A minibinder against a Sphingomonas hemerythrin domain-containing protein

The starting design was a two-helix minibinder of 63 residues, set against a mostly helical surface of a hemerythrin domain-containing protein from an unclassified Sphingomonas.

Target sequence: MSHHSLERLIGDHRRIVALATALADAAVDPHQRPHQLRDAVDGLLEAVIPHLANGDRDIYPRLLACNDDPDARAAHDAIRRFEGAAVDWLGYGAHWHEEAIMRDRAGFAEATAQLIDQLHARMRSENELLYPLALQASAIRLRA

Starting design: MKTIEQLEKEIRETADEQKGIRETGRMYEASGASEGEKRNARRFLKKELEKLADRWEELALQL

The predicted pose of the binder on its target:
Amino acid sequence: MSHHSLERLIGDHRRIVALATALADAAVDPHQRPHQLRDAVDGLLEAVIPHLANGDRDIYPRLLACNDDPDARAAHDAIRRFEGAAVDWLGYGAHWHEEAIMRDRAGFAEATAQLIDQLHARMRSENELLYPLALQASAIRLRA
Amino acid sequence: MKTIEQLEKEIRETADEQKGIRETGRMYEASGASEGEKRNARRFLKKELEKLADRWEELALQL
């Protein structure tokens, strides 16, 4: 049941930040070829999709089920703001195949920046509110 | 270098501090303070939550 750990979740955050920063830089670098950009997209998706799915499936429903805690409303609001993020990342990955990047480099860079900004906002909220609440509610454990 | 036991204690203390900041914010919102005072409190408390989030991450990376 509680196989999610703060240790792993924060490790995910650091890996995702590194991959997202590299992709954001690559997306505006004219020397990067479409296949290199797609490889970077693939690497980020492999880290992001499972991380978002773990939160959406295994952590956030437990926070949403907490009705007696004054912090429950703040958690509900934050989770609602992130609704659809995993779907957005999947759609991004499905749309921006190598040829799509080649045909619309500027659109790719804009879409990439927008999703990365949303991802940073989610990770900030997780450190400020959602993971501390999850730990206090025993929805996650400290270490695996 | 901190032990795992000490890291857990500090991580849980950080979560308690974050909870206290949110409680303080709710007290201000429910008070008779002016809208300007409430806005200033929100801004100040948000900065405190950001500092605690940084501390939270720093501690968790040591696990």

All structures and binding outcomes here were predicted by computer, and none was measured.

The binder's first helix ran from the target's loop residues Leu142 and Arg143, past Pro132 and Gln136, to an acidic patch at Asp69 and Asp71. There binder Lys19, Arg22 and Arg26 formed salt bridges. The second helix brought Trp56, Ala60 and Leu61 onto a largely nonpolar surface around target Leu6 and Ile10. Each step was compared with the reference, meaning the best design up to that point.

Step 1 made the swaps E8R/A15V/A53R. Binder Glu8 had rested on target Leu142, Ala15 on Pro132 and Gln136, and Ala53 on Asn127 and Glu128. With these swaps, engagement with the target was predicted to be impaired. The binder shifted to another pose, where none of the new residues made a lasting contact. The larger side chains may not have fitted where the alanines sat, though no single swap could be blamed.

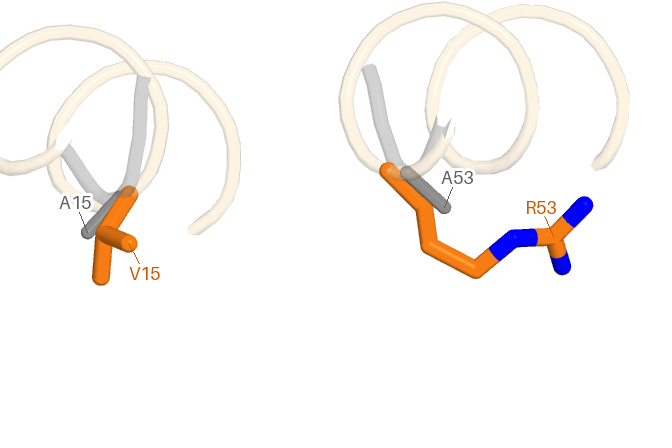
A15V and A53R with the old binder laid onto the new pose, old side chains gray and new ones orange; target residues, blue in close-ups, are too distant to appear. The close-ups each come from a single predicted structure, whose polar contacts are dashed; only those that persist from model to model count as bonds in the text.

Step 2 tried E8S/R12A/E57R. Binder Glu8 and Arg12 had lain against target Leu142 and Leu135 respectively, and Glu57 had formed a salt bridge with target Arg14. Predicted binding dropped sharply, and the binder could not be placed reliably. An arginine facing Arg14 would turn attraction into repulsion, which may have compounded the loss of packing from the two shortened side chains.

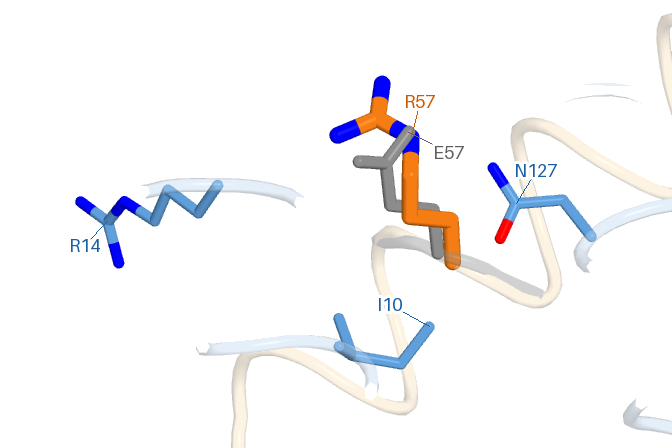
E57R with target Ile10, Arg14 and Asn127.

Step 3 was the single swap W56F. On the binder's second helix, Trp56 had touched target Leu6, Asn127, Tyr131, Pro132 and Leu135. In the model, the swap seemed to help binding, and it was carried into the reference. Phe56 kept Leu6, Tyr131 and Pro132, while binder Arg12 gained target Leu142 and binder Ile11 lost Leu6. The smaller, wholly nonpolar ring probably sat more comfortably on this hydrophobic patch, despite its shorter reach.

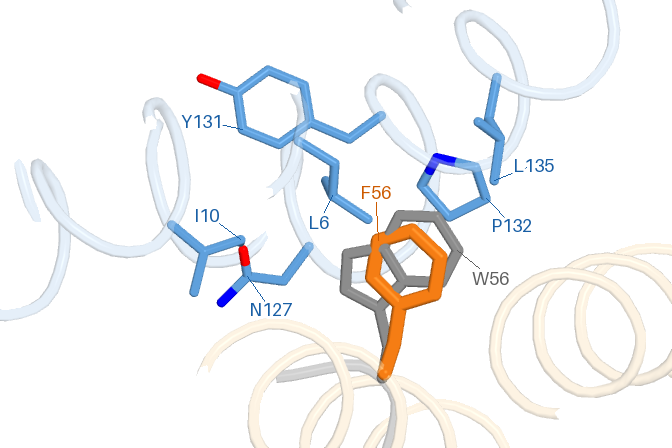
W56F among target Leu6, Ile10, Asn127, Tyr131, Pro132 and Leu135.

Step 4 introduced R26Y on the first helix, where Arg26 had leaned on target Pro70 and paired its charge with Asp71. Engagement was predicted to be preserved, and the reference stayed as it was. Tyr26 lay against both residues and hydrogen-bonded to Asp71, although binder Lys19 lost its salt bridge to Asp69 and Arg22 its packing on Asp71. The ring and hydroxyl plausibly made up for the missing charge.

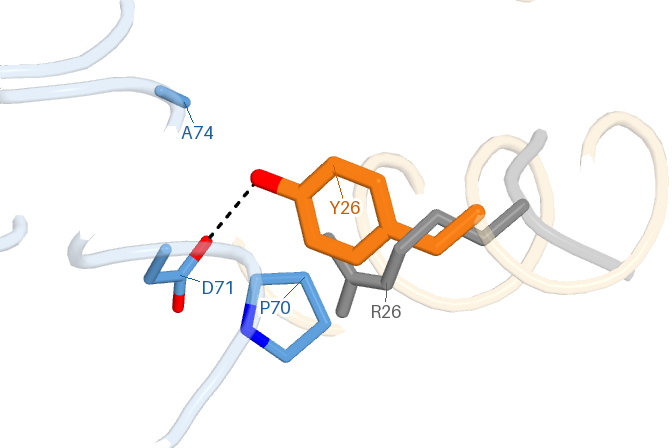
R26Y beside target Pro70, Asp71 and Ala74.

Step 5 combined R26Q/L49Q/F56L. Binder Arg26 had met target Pro70 and Asp71, Leu49 had touched Glu128, and Phe56 had covered Leu6, Tyr131 and Pro132. Computed binding fell steeply, with no dependable pose. Giving up a salt bridge and an aromatic ring together may have been too costly, but the separate effects were unknown.

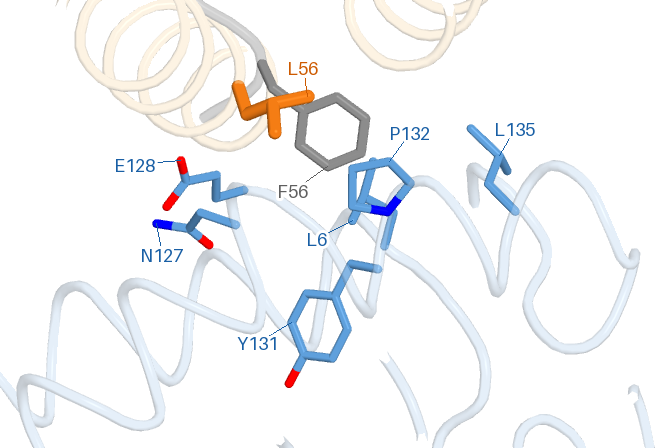
F56L laid onto the earlier design's pose, near target Leu6, Tyr131 and Pro132.

Step 6 made R26V alone, again replacing the arginine that reached target Pro70 and Asp71. This appeared to hurt modelled binding. Val26 held no stable contact with the target. Set beside the tyrosine result, this suggested that the position needed length and a hydrogen-bond donor more than a charge as such.

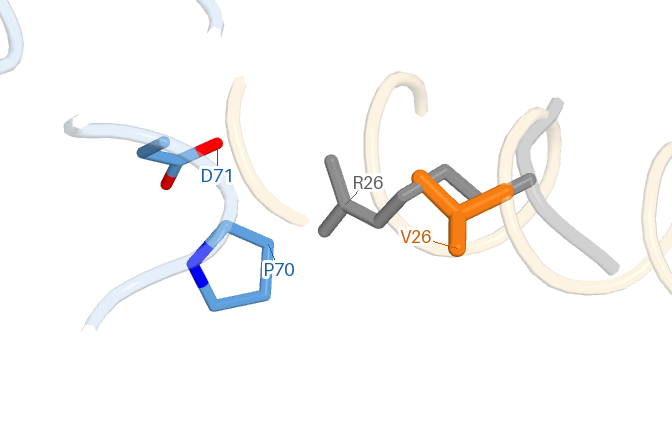
R26V with target Pro70 and Asp71.

Step 7 tried L61F near the end of the second helix, where Leu61 had rested on target Ile10 and Arg14. The binder was expected to engage about as well as before, so the reference kept leucine. Phe61 touched only Arg14, while binder Glu57 settled against target Ile10 and Asn127. The lost and gained packing may have roughly cancelled.

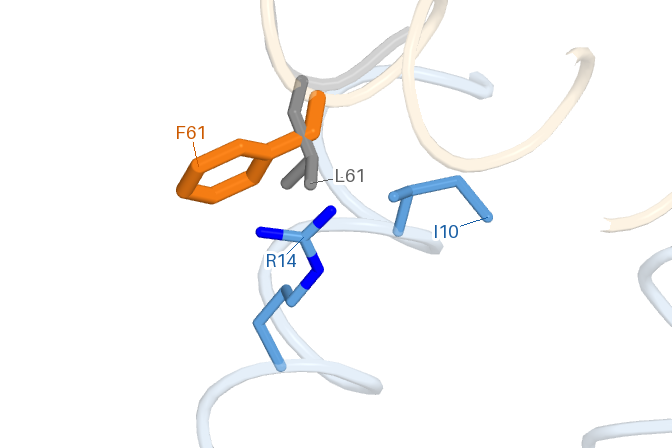
L61F beside target Ile10 and Arg14.

Step 8 made D16N/E23M/K46Q. Binder Asp16 had hydrogen-bonded to target Gln136, Glu23 had no regular partner, and Lys46 had formed a salt bridge with target Glu128. Predicted binding rose, and all three swaps joined W56F in the reference. Asn16 only grazed Gln136, Met23 stayed clear of the target, and Gln46 hydrogen-bonded to Glu128. Binder Leu49 eased off Glu128, and the like-charged binder Glu50 came close to it. These contacts did not explain the gain, and no one swap could be credited.

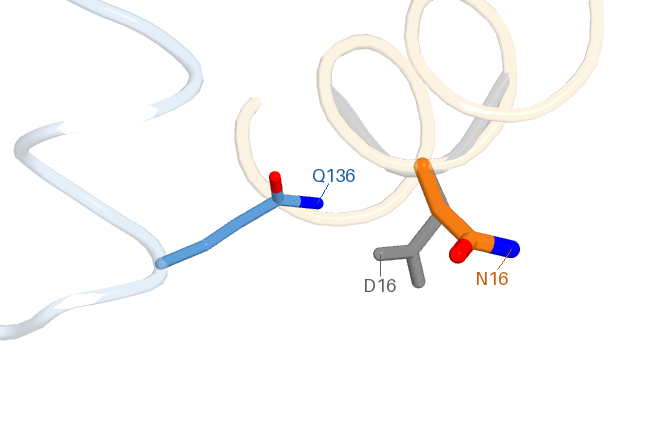
D16N beside target Gln136.

Step 9 introduced Q18R/K19V/A60N. Binder Gln18 had hydrogen-bonded to the backbone of target Asn127 and Glu128 and touched Pro132. Binder Lys19 had bridged to Asp69 and Asp71, and Ala60 had sat on Leu6 and Ile10. The set seemed to weaken computed binding. The binder took a different pose, with Val19 against target Arg57 and neither Arg18 nor Asn60 steadily engaged. Losing the polar anchors, or putting an amide on a nonpolar patch, could have dislodged it.

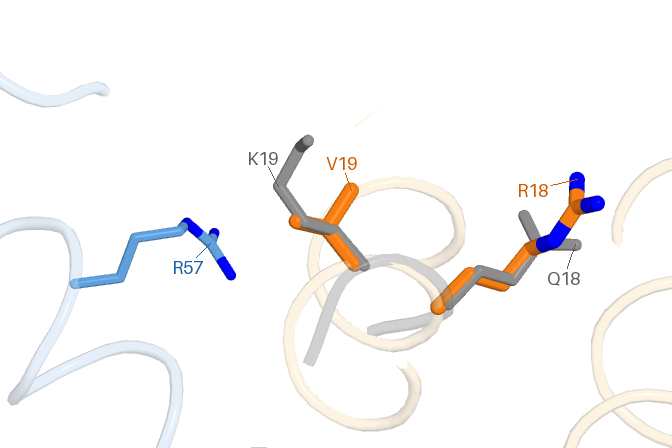
K19V and Q18R with target Arg57, the old binder laid onto the new pose.

Step 10 tried Q18T/F56Y/E57T. Binder Gln18 had held the target backbone at Asn127 and Glu128, and Phe56 had covered Leu6, Tyr131 and Pro132. Glu57 by now only brushed target Ile10, His13, Arg14 and Asn127. Engagement was predicted to be severely impaired, and no convincing pose emerged. Threonine may have been too short to replace Gln18, and the tyrosine hydroxyl may have been costly to bury.

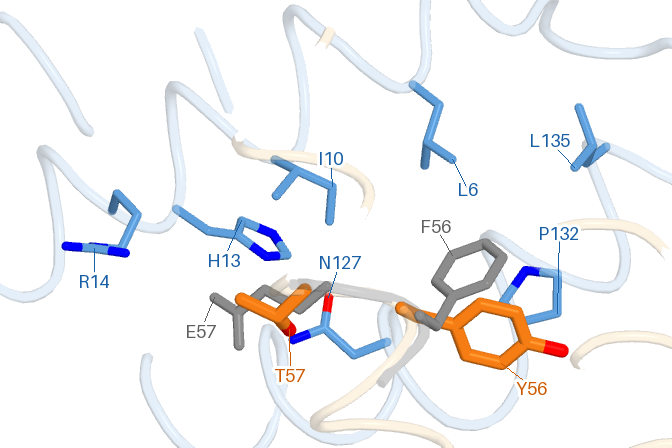
F56Y and E57T laid onto the earlier design's pose, near target Leu6, Ile10, Arg14 and Pro132.

Step 11 was E57L alone, replacing the glutamate that skimmed target Ile10, His13, Arg14 and Asn127. Modelled binding dropped a long way. Leu57 packed against Ile10, but binder Gln18 and Arg22 lost their hydrogen bonds to the backbone of Asn127 and Glu128 respectively, and Ala53 came off Asn127. Light as its contacts were, a negative charge near Arg14 may have helped to seat the whole binder.

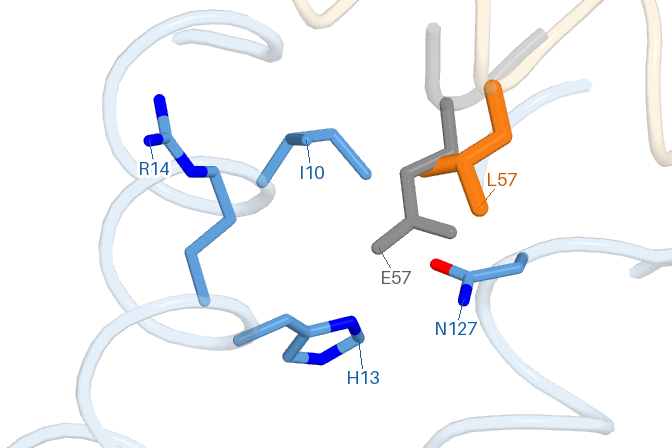
E57L among target Ile10, His13, Arg14 and Asn127.

Step 12 combined E8L/N16S/Q18R on the first helix. Glu8 had lain on target Leu142, Asn16 had just reached Gln136, and Gln18 had bonded to the backbone of Asn127 and Glu128. The combination appeared very harmful to predicted binding and left the pose uncertain. Arginine may have been too bulky for the glutamine's site, although the other swaps could also have contributed.

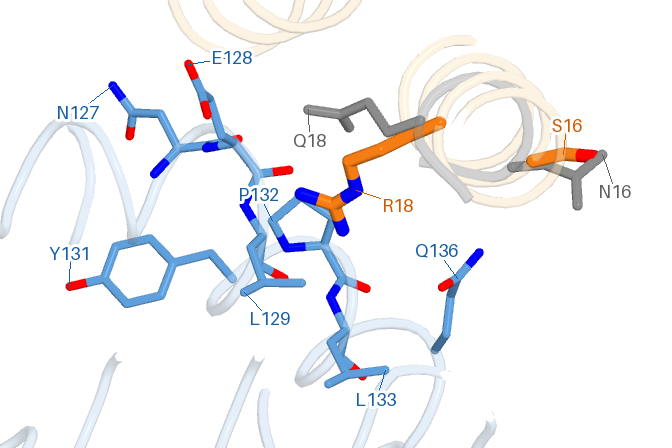
N16S and Q18R laid onto the earlier design's pose, near target Asn127, Glu128, Pro132 and Gln136.

Step 13 made E8W/A15E/A60R. Binder Glu8 had touched target Leu142, Ala15 had nestled against Pro132 and Gln136, and Ala60 against Leu6 and Ile10. The binder was expected to engage far more weakly, and it found no trustworthy placement. Both alanines lay close to the target, so long charged replacements probably brought crowding as well as poorly solvated charge.

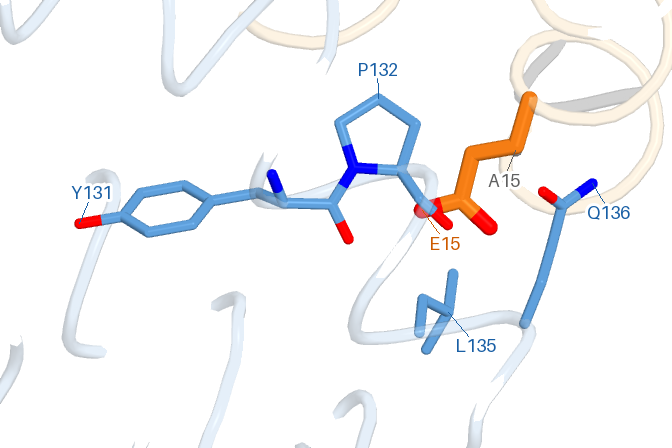
A15E laid onto the earlier design's pose, with target Tyr131, Pro132, Leu135 and Gln136.

Step 14 tried I4F/R26M/L61Y. Binder Ile4 had rested on target Arg143, Arg26 on Pro70 and Asp71, and Leu61 on Ile10 and Arg14. Computed binding declined. Phe4 reached both Leu142 and Arg143, Tyr61 kept the leucine's partners, and Met26 kept only Pro70. Elsewhere binder Met23 gained Pro70, Glu57 gained Asn127 and a salt bridge to Arg14, and Leu63 lost Arg143. As with valine, losing the polar link from position 26 to Asp71 was a plausible cost.

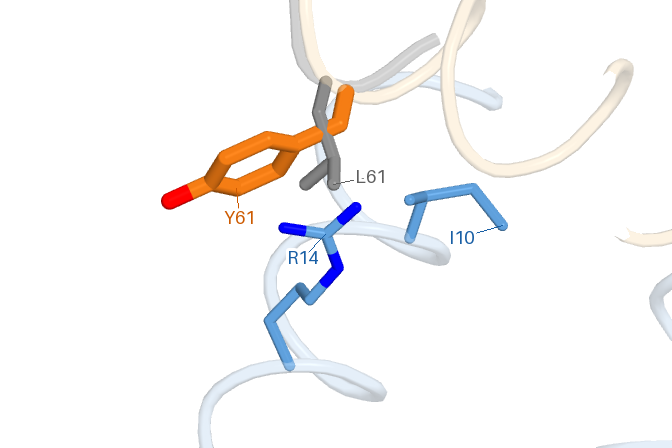
L61Y beside target Ile10 and Arg14.

Step 15 introduced L49R on the second helix, where Leu49 had made only glancing contact with target Glu128. The swap looked neutral for predicted binding and was not kept. Arg49 also hardly met Glu128 and formed no salt bridge, which may be why it added nothing. Binder Gln18 and Gln46 lost their hydrogen bonds to Glu128, and Lys19 its bridge to Asp69, at no evident cost.

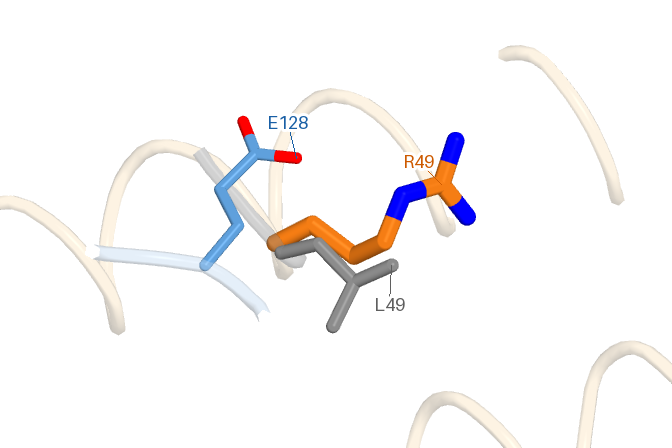
L49R beside target Glu128.

Step 16 made E8D/F56G/L63F. Binder Glu8 had contacted target Leu142, Phe56 had covered Leu6, Tyr131 and Pro132, and the terminal Leu63 had lain among Glu7, Leu142 and Arg143. Engagement was predicted to suffer greatly, and the model gave no reliable pose. Glycine was a likely contributor, since it removed the ring entirely and tends to destabilize helices.

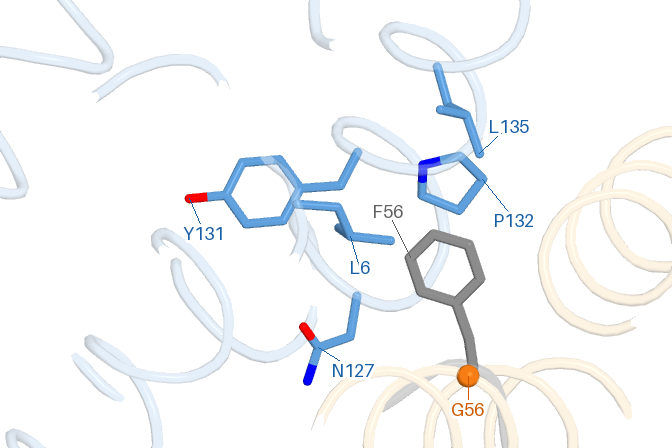
F56G laid onto the earlier design's pose, near target Leu6, Tyr131 and Pro132.

Step 17 was E8R alone, at the first-helix glutamate that lay on target Leu142. Predicted binding fell sharply. Arg8 still touched Leu142, so the contacts did not account for the result. One possibility was that a negative charge suited the neighbourhood of target Arg143, while a positive one was repelled.

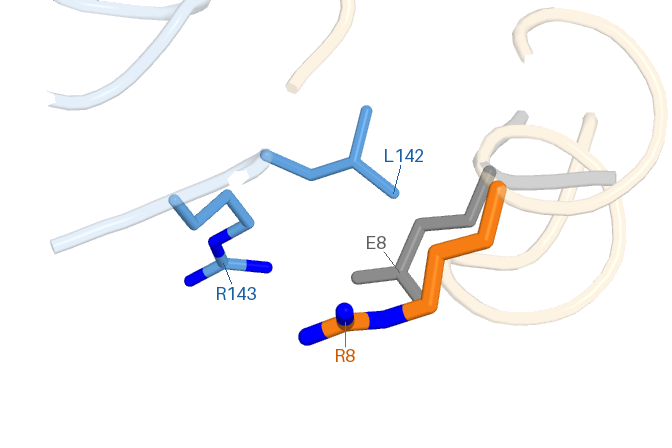
E8R with target Leu142 and Arg143.

Step 18 combined R22Q/R26E/L49Y. Binder Arg22 had formed a salt bridge with target Asp71, touched Leu129 and hydrogen-bonded to the backbone of Glu128. Binder Arg26 had met Pro70 and Asp71, and Leu49 had grazed Glu128. In the model, these swaps seemed to hurt binding badly. The binder moved, placing Gln22 on target Glu83, Glu26 in a salt bridge with Arg80, and Tyr49 on Pro61. Removing both arginines and adding an acid probably spoiled the match with Asp71.

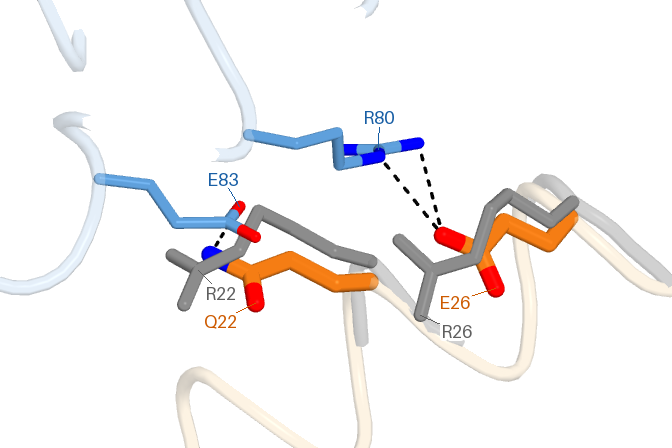
R22Q and R26E with target Arg80 and Glu83, the old binder laid onto the new pose.

The best design overall was the reference from step 8, carrying D16N/E23M/K46Q/W56F. It was predicted to bind far better than the start, with a confidently modelled interface.

Final design: MKTIEQLEKEIRETANEQKGIRMTGRMYEASGASEGEKRNARRFLQKELEKLADRFEELALQL

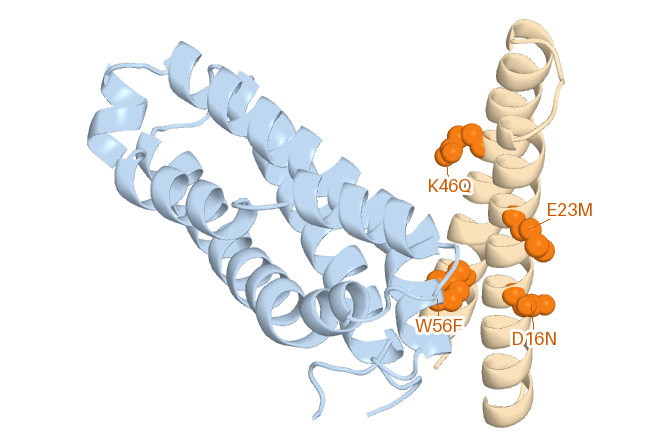
The whole final complex, with the target pale blue, the binder pale orange and the side chains that differ from the start as orange spheres.

The predictions favored a compact nonpolar core flanked by matching charges. At binder position 56, phenylalanine suited target Leu6, Tyr131 and Pro132 better than tryptophan, while leucine, tyrosine and glycine appeared only in combinations that fared much worse. Position 61 accepted leucine or phenylalanine. The favored designs kept alanine at the close-fitting positions 15, 53 and 60, and Gln18 against the target backbone, though these were never changed singly. Asn16, Met23 and Gln46 were supported only as a set.

At target Asp69 and Asp71, the predictions favored keeping binder Lys19 and Arg22, with a long hydrogen-bond donor, arginine or tyrosine, at position 26. They also favored glutamate at binder positions 8 and 57, near target Arg143 and Arg14 respectively. The clearest things to avoid were arginine at 8, leucine at 57 and valine at 26, followed, less certainly, by larger side chains in place of the interface alanines.